# Reading an antibody Fv interface on a putative helicase-like protein from Streptomyces

The target is a putative helicase-like protein from Streptomyces, and the sequence used may be one domain of it.

Target sequence: MEQSAAVPAGVPGLAKMTAFERGIAALAQYTTREGHAKVPRKHEENLHPAGGGDPVMVRLGVWLSNTKSRRTKLTSEQVTTLAGPGLDWA

Starting antibody Fv, heavy (H:) and light (L:) variable domains: VH: EVQLLESGGDLIQPGGSLRLSCAASGVTISDYWMSWVRQAPGKGLEWVSIIYTDGSTDYADSVKGRFTISRDNSKNTLYLQMHSLRAEDTAVYYCARVMVLGILDVWGKGTTVTVSS VL: DIVMTQSPSFLSASVGDRVTITCRASQGISIGLAWYQQKPGKAPKLLIQAAFVLQSGVPSRFSGSGSGTEFTLTISSLQPEDFATYYCQQTLRLPRTFGQGTKVEIK

Predicted starting complex, target first:
């Protein structure tokens, strides 16, 4: 049986993830579901901890916009990780 | 449905040249980063080259100076021009679409290049 | 280059077994890891990105975990269609290097 209407697989170690890592996980979850990276500015994406507990809401659209504005403060590795079609600053 | 179809693989002698093509349907390849990945017989996957949406390119050290990735947007086709082929270039060559976060979410079926004297 | 090392290189298992494949990075890659499945004669198929995010259509018996330098792919109850070679790939920096592969065979 496929994961329709599905609760996304729980995120291991969510509580210990950095804000950047949570952004990456949320983006990965979004793009997997939607098939593209055109995230609306107001979009919020929930990350569900493995083993239960309250979800962590990521303001993904705002996060992407802010990260683009602050790209000069990112490490080269962070820029490379985010690089892709639709993320034109990398 | 996005589909990538490679062609142009052949048996060729060392020092020879060959051009691989990757015809795409269901996607406009100029909107995405595109990559070539190869797999030698019985071996693992090796990244070869990438072309970015702005037309800039990068290559693995093992092929730099010998291979050229390009695309023809009017034909929706990706190319890999190979020169100075060596035995170690023998592989199945895949084209793949590169999505955000650097993952290869769509692959072609591959085309086989054999470099043998 | 970031070297990705998988273990084991070969794994013999029966249907129903729990299978764990390990991928180790030569330096920290945060959660920048993907897993691919490749069946004989076929192209690789993306299973997991960002260490643990399953792709659409991938059965829930597949899971990923890890961060930094050590990562695992787990198949909770191996099915006949899961006999394949599995590759990890780091996605932190260029070149985006692959592990050498883990072949899962019928016992």
């Amino acid at each position: 049986m496929e994961q329709s209407a599905a609760v996304p697989a729980g995120v291991p170690g969510l509580a210990k993830m950095t804000a950047f890592e949570r952004g990456i996980a949320a983006l990965a979850q979004y793009t997997t579901r939607e098939g593209h990276a055109k995230v609306p500015r107001k979009h919020e994406e929930n990350l569900h901890p493995a083993g239960g507990g309250d979800p962590v809401m990521v303001r993904l659209g705002v996060w992407l916009s802010n990260t683009k504005s602050r790209r000069t403060k990112l490490t080269s590795e962070q820029v490379t990780t985010l690089a892709g079609p639709g993320l034109d600053w990398a | 449905e996005v589909q990538l179809l490679e062609s142009g693989g052949d048996l060729i002698q060392p020092g020879g040249s060959l051009r691989l093509s990757c015809a795409a349907s269901g996607v406009t390849i100029s909107d995405y980063w595109m990559s070539w990945v190869r797999q030698a017989p019985g071996k693992g996957l090796e990244w070869v080259s990438i072309i970015y949406t702005d037309g800039s390119t990068d290559y693995a050290d093992s092929v730099k100076g010998r291979f050229t990735i390009s695309r023809d947007n009017s034909k929706n086709t990706l190319y890999l021009q190979m020169h100075s082929l060596r035995a170690e270039d023998t592989a199945v060559y895949y084209c793949a679409r590169v999505m955000v976060l650097g993952i290869l979410d769509v692959w072609g079926k591959g085309t086989t290049v054999t470099v043998s004297s | 280059d970031i070297v990705m090392t998988q273990s084991p290189s070969f794994l013999s298992a029966s249907v129903g077994d729990r299978v764990t494949i390990t991928c180790r990075a030569s330096q920290g890659i945060s959660i920048g890891l993907a897993w691919y499945q490749q069946k004989p004669g076929k192209a690789p198929k993306l299973l997991i990105q960002a260490a643990f995010v399953l792709q659409s259509g991938v059965p829930s018996r597949f899971s990923g975990s890890g961060s930094g330098t050590e990562f695992t792919l787990t198949i909770s109850s191996l099915q006949p269609e899961d006999f394949a070679t599995y590759y990890c790939q780091q996605t932190l920096r260029l070149p985006r290097t692959f592990g050498q592969g883990t072949k899962v065979e019928i016992k």

Both the structures and the gains or losses in binding described here are computed by a model that scores predicted interfaces; nothing was measured. Residues are numbered sequentially along each chain, not by an antibody scheme.

## Light-chain CDR2 and the heavy-chain rim

The first design carries L:V53T. L:Val53 sits in CDR-L2, where its side chain rests against target Ala28. The mutation is predicted to be harmless, with affinity essentially unchanged, and the starting antibody remains the best design so far. L:Thr53 still rests against Ala28. Valine and threonine are close in size, which probably explains why this small contact survives the added hydroxyl.

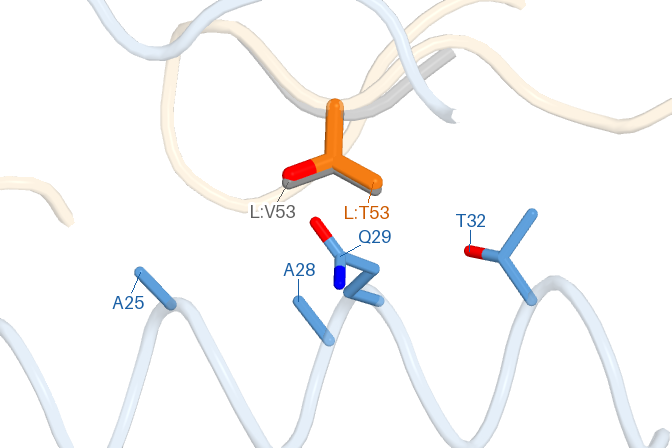
Close-up of L:V53T with target Ala25, Ala28, Gln29 and Thr32; the old side chain is gray, the new one orange and the target's residues blue. The close-ups each come from a single predicted structure, whose polar contacts are dashed; a bond that most other predictions lack is treated as absent in the text.

The next design pairs H:Y32R/L:L54F. H:Tyr32, in CDR-H1, lies against target Pro85, while L:Leu54, in CDR-L2, makes slight contact with Thr32. Predicted affinity is lower, so the pair is dropped. H:Arg32 still reaches Pro85, and L:Phe54 turns to target Ala9, but the neighboring L:Ser56 loses its hydrogen bond to the backbone of Thr32. That loss may contribute, though the two mutations can't be separated.

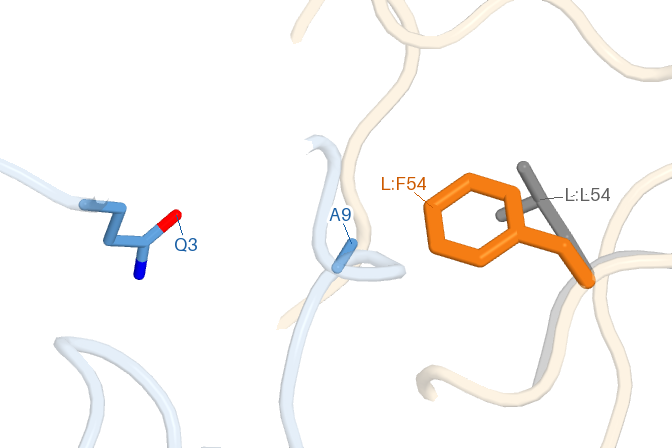
Close-up of L:L54F with target Gln3 and Ala9.

Four mutations come together in H:D31N/H:D58N/H:I103P/L:T91L. H:Asp31 (CDR-H1) grazes target Pro85 and L:Thr91 (CDR-L3) grazes Thr81; H:Asp58 (CDR-H2) and H:Ile103 (CDR-H3) have no lasting contact with the target. The set is computed to be neutral, and the best design so far stands. The replacements touch the target as little as the originals did. These positions lie at or beyond the edge of the interface, which likely accounts for the flat result, although opposing small effects could also cancel.

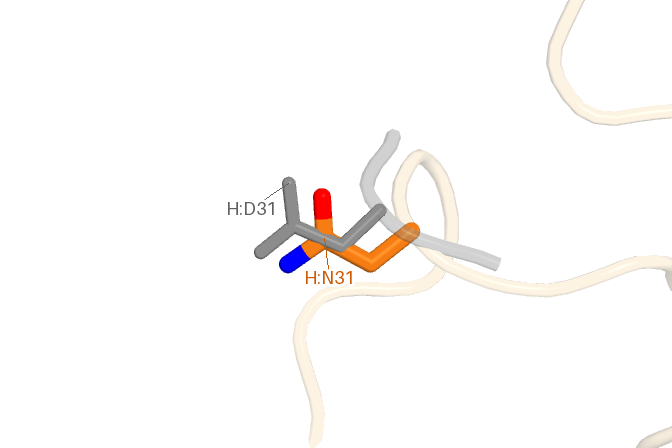
Close-up of H:D31N, where no target residue is close enough to be drawn.

## The heavy-chain CDR3 tip and its surroundings

H:G102N changes a CDR-H3 glycine that has no side chain to offer and no lasting target contact. The mutation is predicted to be helpful, and this becomes the best design so far. H:Asn102 forms a hydrogen bond to the backbone of target Thr80. In the same model L:Arg96 gives up its own hydrogen bond to that backbone, so one polar contact replaces another. The amide side chain plausibly suits this polar spot, but the contacts alone don't fully explain the gain.

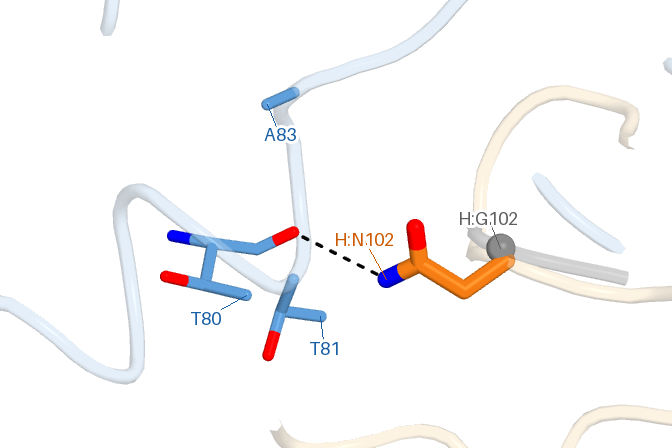
Close-up of H:G102N with target Thr80, Thr81 and Ala83.

With H:Asn102 in place, the following design adds H:W33F/L:S30N. H:Trp33, in CDR-H1, covers target Ala83, Gly84 and Pro85. L:Ser30, in CDR-L1, hydrogen-bonds to Glu21 and lies against it. Together the mutations are computed to be strongly unfavorable and are not kept. H:Phe33 touches the same three residues with a smaller ring, whereas L:Asn30 is left with only a glancing contact to Glu21. The lost hydrogen bond is a likely contributor, but this pair can't show how much each mutation costs.

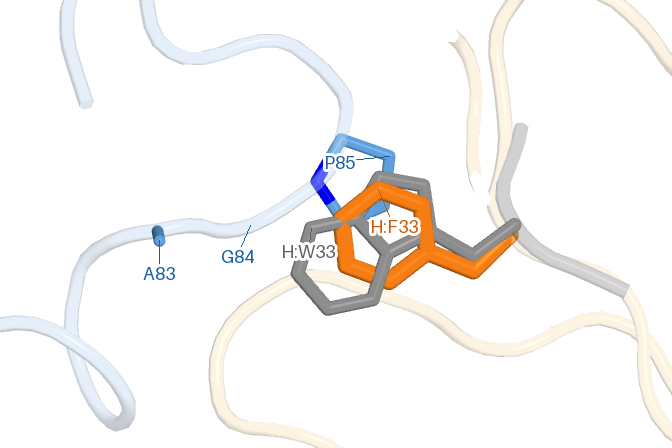
Close-up of H:W33F with target Ala83, Gly84 and Pro85.

L:S30A takes the same CDR-L1 position by itself, again starting from the serine that hydrogen-bonds to target Glu21. Predicted affinity is much lower, and the serine stays. L:Ala30 keeps a slight touch on Glu21 and no hydrogen bond. Alanine is nearly the size of serine but lacks the hydroxyl, so the missing polar contact to an acidic residue is the probable reason.

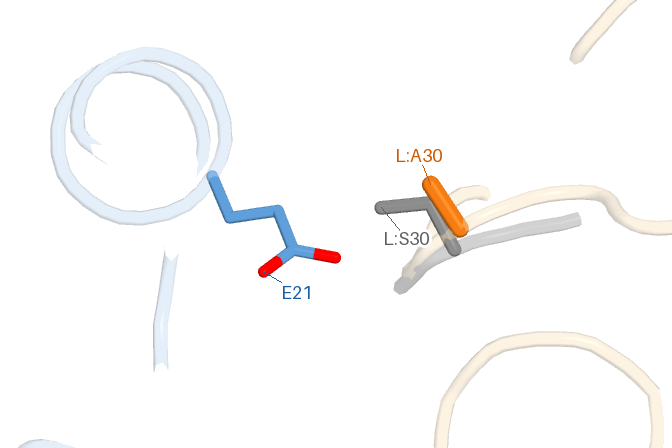
Close-up of L:S30A with target Glu21.

H:L101S goes to the middle of CDR-H3. H:Leu101 sits among target Ile24, Leu27, Ala28 and Thr81, a largely greasy patch. The mutation is predicted to be strongly harmful, and the best design so far is unchanged. H:Ser101 keeps a hydrogen bond between its own backbone and that of Thr81, but its side chain no longer fills the patch. A small polar group probably can't replace the hydrophobic contact that leucine provides.

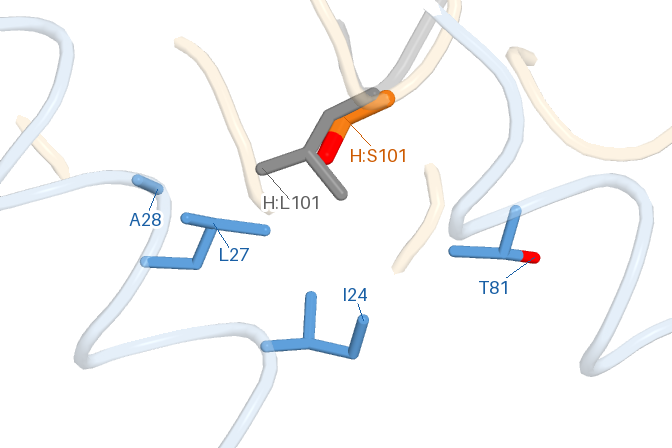
Close-up of H:L101S with target Ile24, Leu27, Ala28 and Thr81.

## Light-chain loops along the target helix

L:V53Y returns to the CDR-L2 valine that rests on target Ala28, this time with a large aromatic side chain. It is computed to be strongly unfavorable and is set aside. L:Tyr53 actually gains contacts, touching Ala25, Ala28 and Gln29 and hydrogen-bonding to the backbone of Ala25. Around it, however, L:Phe52 loses Ala25, L:Ser56 loses its hydrogen bond to Thr32 and L:Ser65 loses Pro12. The likely reading is that tyrosine is too bulky here and displaces its neighbors.

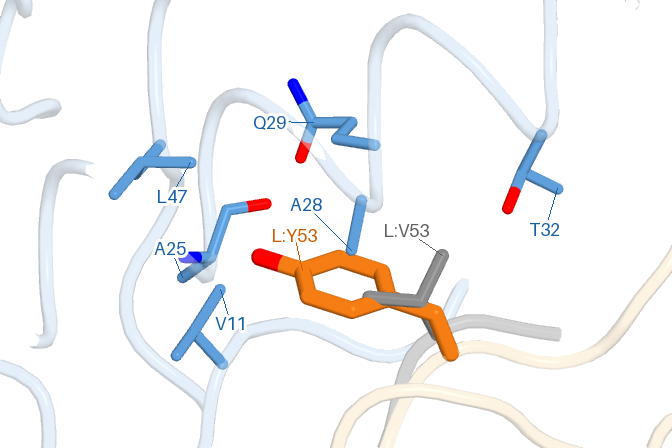
Close-up of L:V53Y with target Val11, Ala25, Ala28, Gln29, Thr32 and Leu47.

The design H:D31T/H:L101I/L:Q49R/L:A50Y spans both chains. H:Asp31 grazes Pro85, H:Leu101 fills the patch around Ile24, Leu27, Ala28 and Thr81, L:Gln49 (framework) touches Ala28 and hydrogen-bonds to Thr32, and L:Ala50 (CDR-L2) brushes Ala28. Predicted affinity is much lower, and none of the four is carried forward. The model can't place this antibody on the target with confidence, so there are no new contacts to interpret and no single mutation to blame.

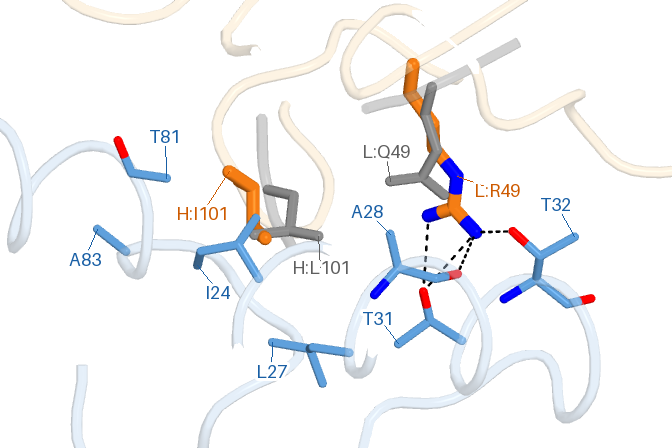
Close-up of H:L101I and L:Q49R with target Ile24, Leu27, Ala28, Thr31, Thr32, Thr81 and Ala83.

L:I31P/L:R93I alters CDR-L1 and CDR-L3. L:Ile31 nestles against target Met17, Glu21, Ile24 and Ala25, and L:Arg93 forms a salt bridge with Glu77. The pair is predicted to be strongly harmful, so both original residues stay. L:Pro31 keeps only Ile24, adjacent L:Ser30 loses Glu21, and L:Ile93 touches Glu77 without any charge to pair with it. Both changes remove contacts, and the design doesn't reveal which matters more.

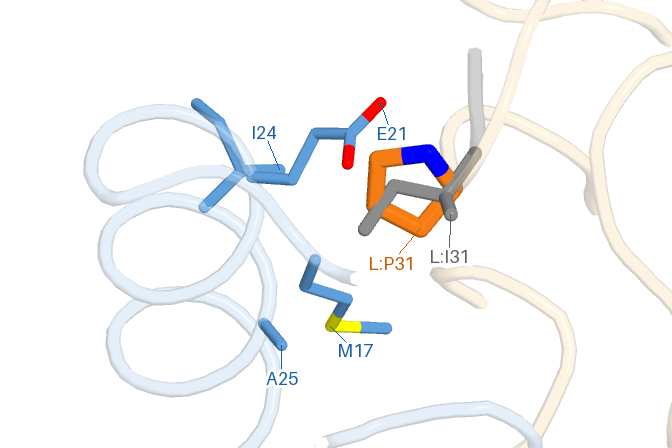
Close-up of L:I31P with target Met17, Glu21, Ile24 and Ala25.

L:S56K/L:R93K places two lysines in the light chain. L:Ser56, in CDR-L2, hydrogen-bonds to the backbone of target Thr32, and L:Arg93 has its salt bridge with Glu77. Predicted affinity is higher, and this pair becomes the best design so far. L:Lys56 now hydrogen-bonds to the backbone of Arg33 and lies along that residue, while L:Lys93 preserves the salt bridge. Lysine's longer side chain probably helps position 56 reach Arg33, but the gain belongs to the pair as tested.

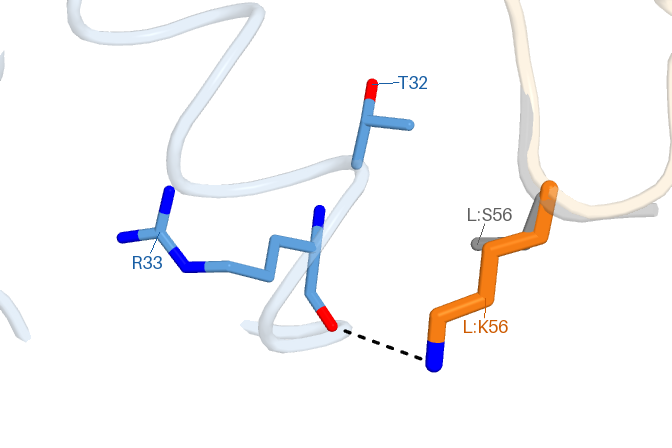
Close-up of L:S56K with target Thr32 and Arg33.

## Light-chain CDR3 beside Thr80 and Glu77

L:R96H changes a CDR-L3 arginine that, since H:Asn102 arrived, only grazes target Thr80. The mutation is predicted to be harmful, and L:Arg96 is retained. L:His96 grazes Thr80 in much the same way, and L:Lys93 picks up an extra contact with Glu77. The listed contacts therefore don't explain the loss.

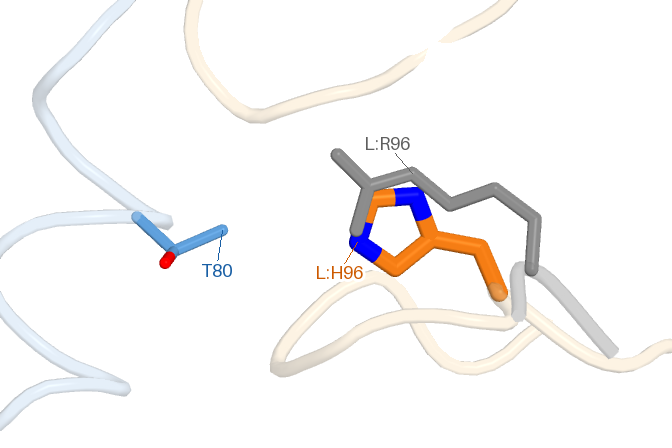
Close-up of L:R96H with target Thr80.

L:L92I swaps one aliphatic side chain for another in CDR-L3, where L:Leu92 lies against target Glu77. Computed affinity barely moves, and the best design so far stays as it was. L:Ile92 makes the same contact, as might be expected from two hydrophobic residues of equal size.

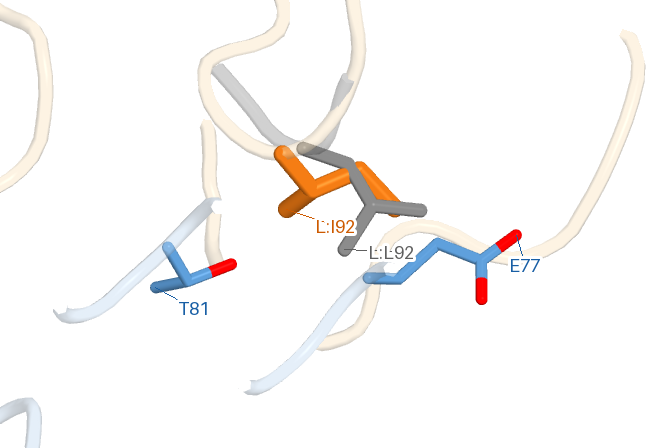
Close-up of L:L92I with target Glu77 and Thr81.

## The hydrophobic contacts and their neighbors

H:L101I/L:F52G touches two hydrophobic positions. H:Leu101 occupies the patch formed by Ile24, Leu27, Ala28 and Thr81, and L:Phe52, in CDR-L2, covers target Val11, Pro12, Met17 and Ala25. The pair is computed to be strongly unfavorable and is not kept. H:Ile101 holds on to all but Thr81, whereas L:Gly52 only grazes Gly10 and Pro12. Losing the aromatic side chain probably costs a good deal, though the isoleucine may add to the damage.

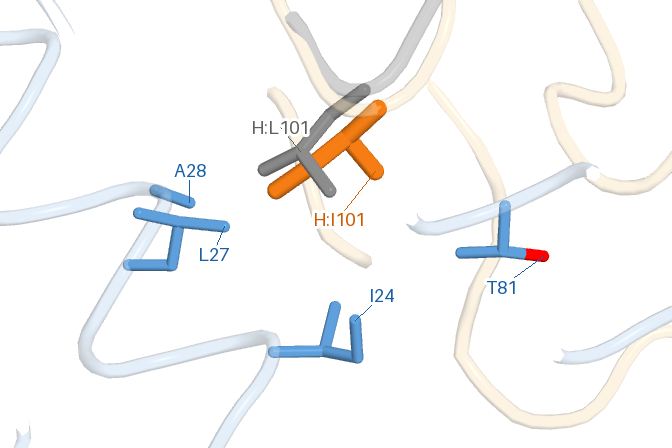
Close-up of H:L101I with target Ile24, Leu27, Ala28 and Thr81.

L:G32A adds a methyl group in CDR-L1, at a glycine with no lasting target contact. It is predicted to be harmless, neither raising nor lowering affinity noticeably, and is not carried forward. L:Ala32 makes no lasting contact either. L:Gln27 gains a hydrogen bond to Glu77 in this model, with no visible benefit to the prediction.

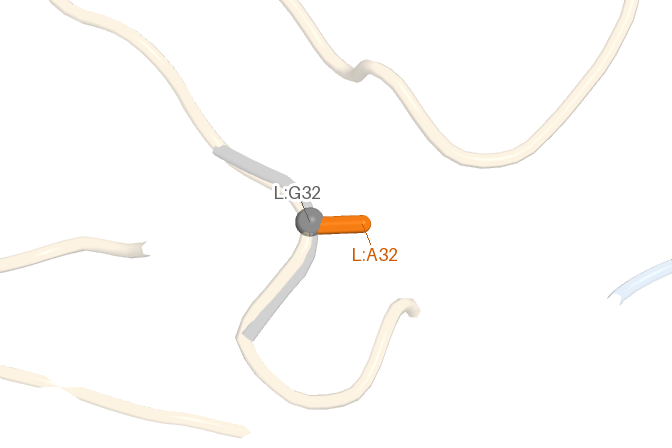
Close-up of L:G32A, where no target residue is close enough to be drawn.

H:M99Y/L:I31Y/L:Q49L/L:Q55N changes four positions. H:Met99 (CDR-H3) skims Gly35, His36 and Pro85; L:Ile31 touches Glu21, Ile24 and Ala25; L:Gln49 contacts Ala28 and hydrogen-bonds to Thr32; and L:Gln55 (CDR-L2) also hydrogen-bonds to Thr32. Predicted affinity is much lower, and the set is rejected. H:Tyr99 gains a hydrogen bond to the backbone of Gly35, but L:Tyr31 loses Ile24 and Ala25, both hydrogen bonds to Thr32 disappear, and L:Lys56 lets go of Arg33. The combined losses plausibly outweigh the one gain; their shares are unknown.

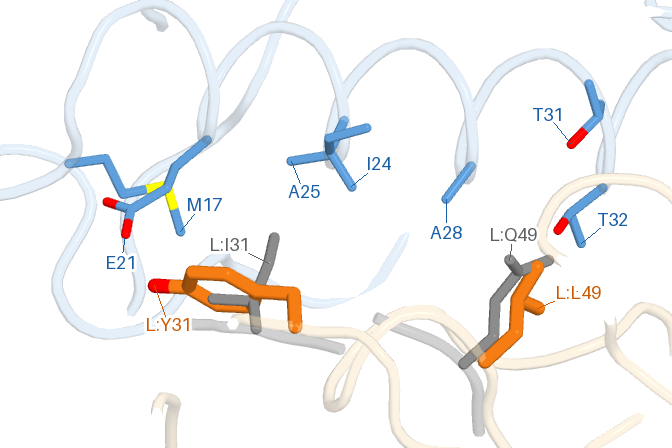
Close-up of L:I31Y and L:Q49L with target Met17, Glu21, Ile24, Ala25, Ala28, Thr31 and Thr32.

L:F52N tests the CDR-L2 phenylalanine alone, the residue that covers target Val11, Pro12, Met17 and Ala25. The mutation is predicted to be strongly harmful, and L:Phe52 stays. The model no longer settles on a trustworthy placement, so new contacts can't be read. A polar amide is probably a poor substitute for an aromatic ring among these mostly hydrophobic residues.

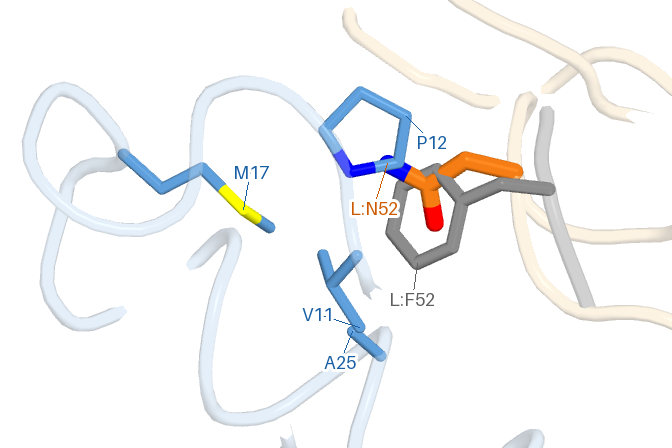
Close-up of L:F52N with target Val11, Pro12, Met17 and Ala25.

H:D58N/H:V98I/L:V53T/L:L92I combines four modest swaps. H:Asp58 has no lasting target contact, H:Val98 (CDR-H3) grazes Pro85, L:Val53 rests on Ala28 and L:Leu92 lies against Glu77. Together they are computed to be favorable, and this becomes the best design so far. Every replacement keeps the contact pattern of the residue it replaces, so the contacts don't explain the gain. L:V53T and L:L92I each looked neutral alone in earlier backgrounds, and the benefit can't be assigned to any one mutation.

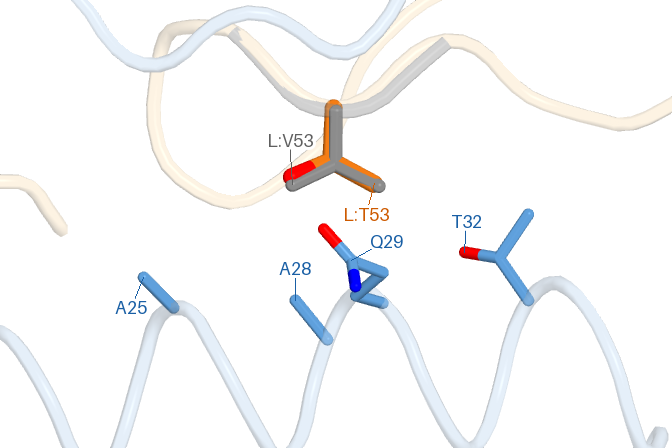
Close-up of L:V53T with target Ala25, Ala28, Gln29 and Thr32.

That design is the overall best, with a predicted affinity far higher than the starting antibody's and a confidently modelled interface. It carries H:D58N, H:V98I, H:G102N, L:V53T, L:S56K, L:L92I and L:K93 in place of arginine.

Final design, heavy and light variable domains: VH: EVQLLESGGDLIQPGGSLRLSCAASGVTISDYWMSWVRQAPGKGLEWVSIIYTDGSTNYADSVKGRFTISRDNSKNTLYLQMHSLRAEDTAVYYCARIMVLNILDVWGKGTTVTVSS VL: DIVMTQSPSFLSASVGDRVTITCRASQGISIGLAWYQQKPGKAPKLLIQAAFTLQKGVPSRFSGSGSGTEFTLTISSLQPEDFATYYCQQTIKLPRTFGQGTKVEIK

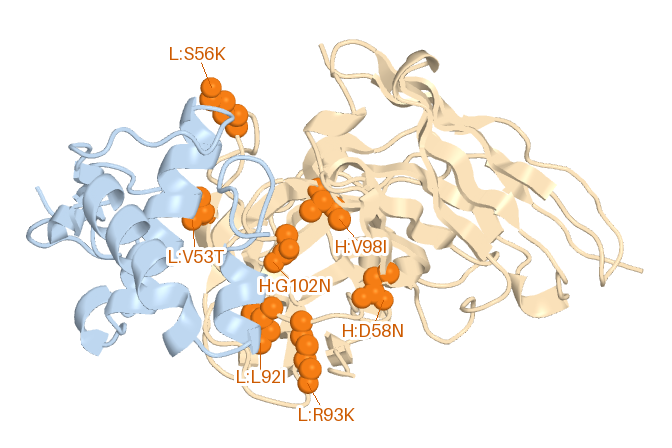
The whole final complex, with the target in pale blue, the binder in pale orange and the side chains that differ from the start as orange spheres.

## What this target wants from a binder

The predictions favor hydrophobic side chains at two central positions. H:101 wants leucine against Ile24, Leu27, Ala28 and Thr81: serine alone is strongly harmful, while isoleucine appears only in poor combinations and remains unresolved. L:52 wants phenylalanine over Val11, Pro12, Met17 and Ala25; asparagine alone fails badly, and glycine does so alongside another change.

Small polar contacts matter too. L:30 favors serine facing Glu21, since alanine alone is costly. H:102 favors asparagine at the Thr80 backbone. At L:93, a positive charge facing Glu77 is the sensible choice, with lysine present in a helpful pair and isoleucine in a harmful one. L:Lys56, near Arg33, has support only from that same helpful pair.

L:53 should stay small: valine and threonine are tolerated, but tyrosine is not. L:92 accepts leucine or isoleucine, and L:96 favors arginine over histidine for reasons the contacts leave open. It is prudent to keep H:Trp33, L:Ile31, L:Gln49 and L:Gln55, though their replacements were modelled only in combinations. Above all, the predictions advise against putting polar residues into the greasy patches, removing the partners of Glu21, or crowding Ala28 with a bulky ring.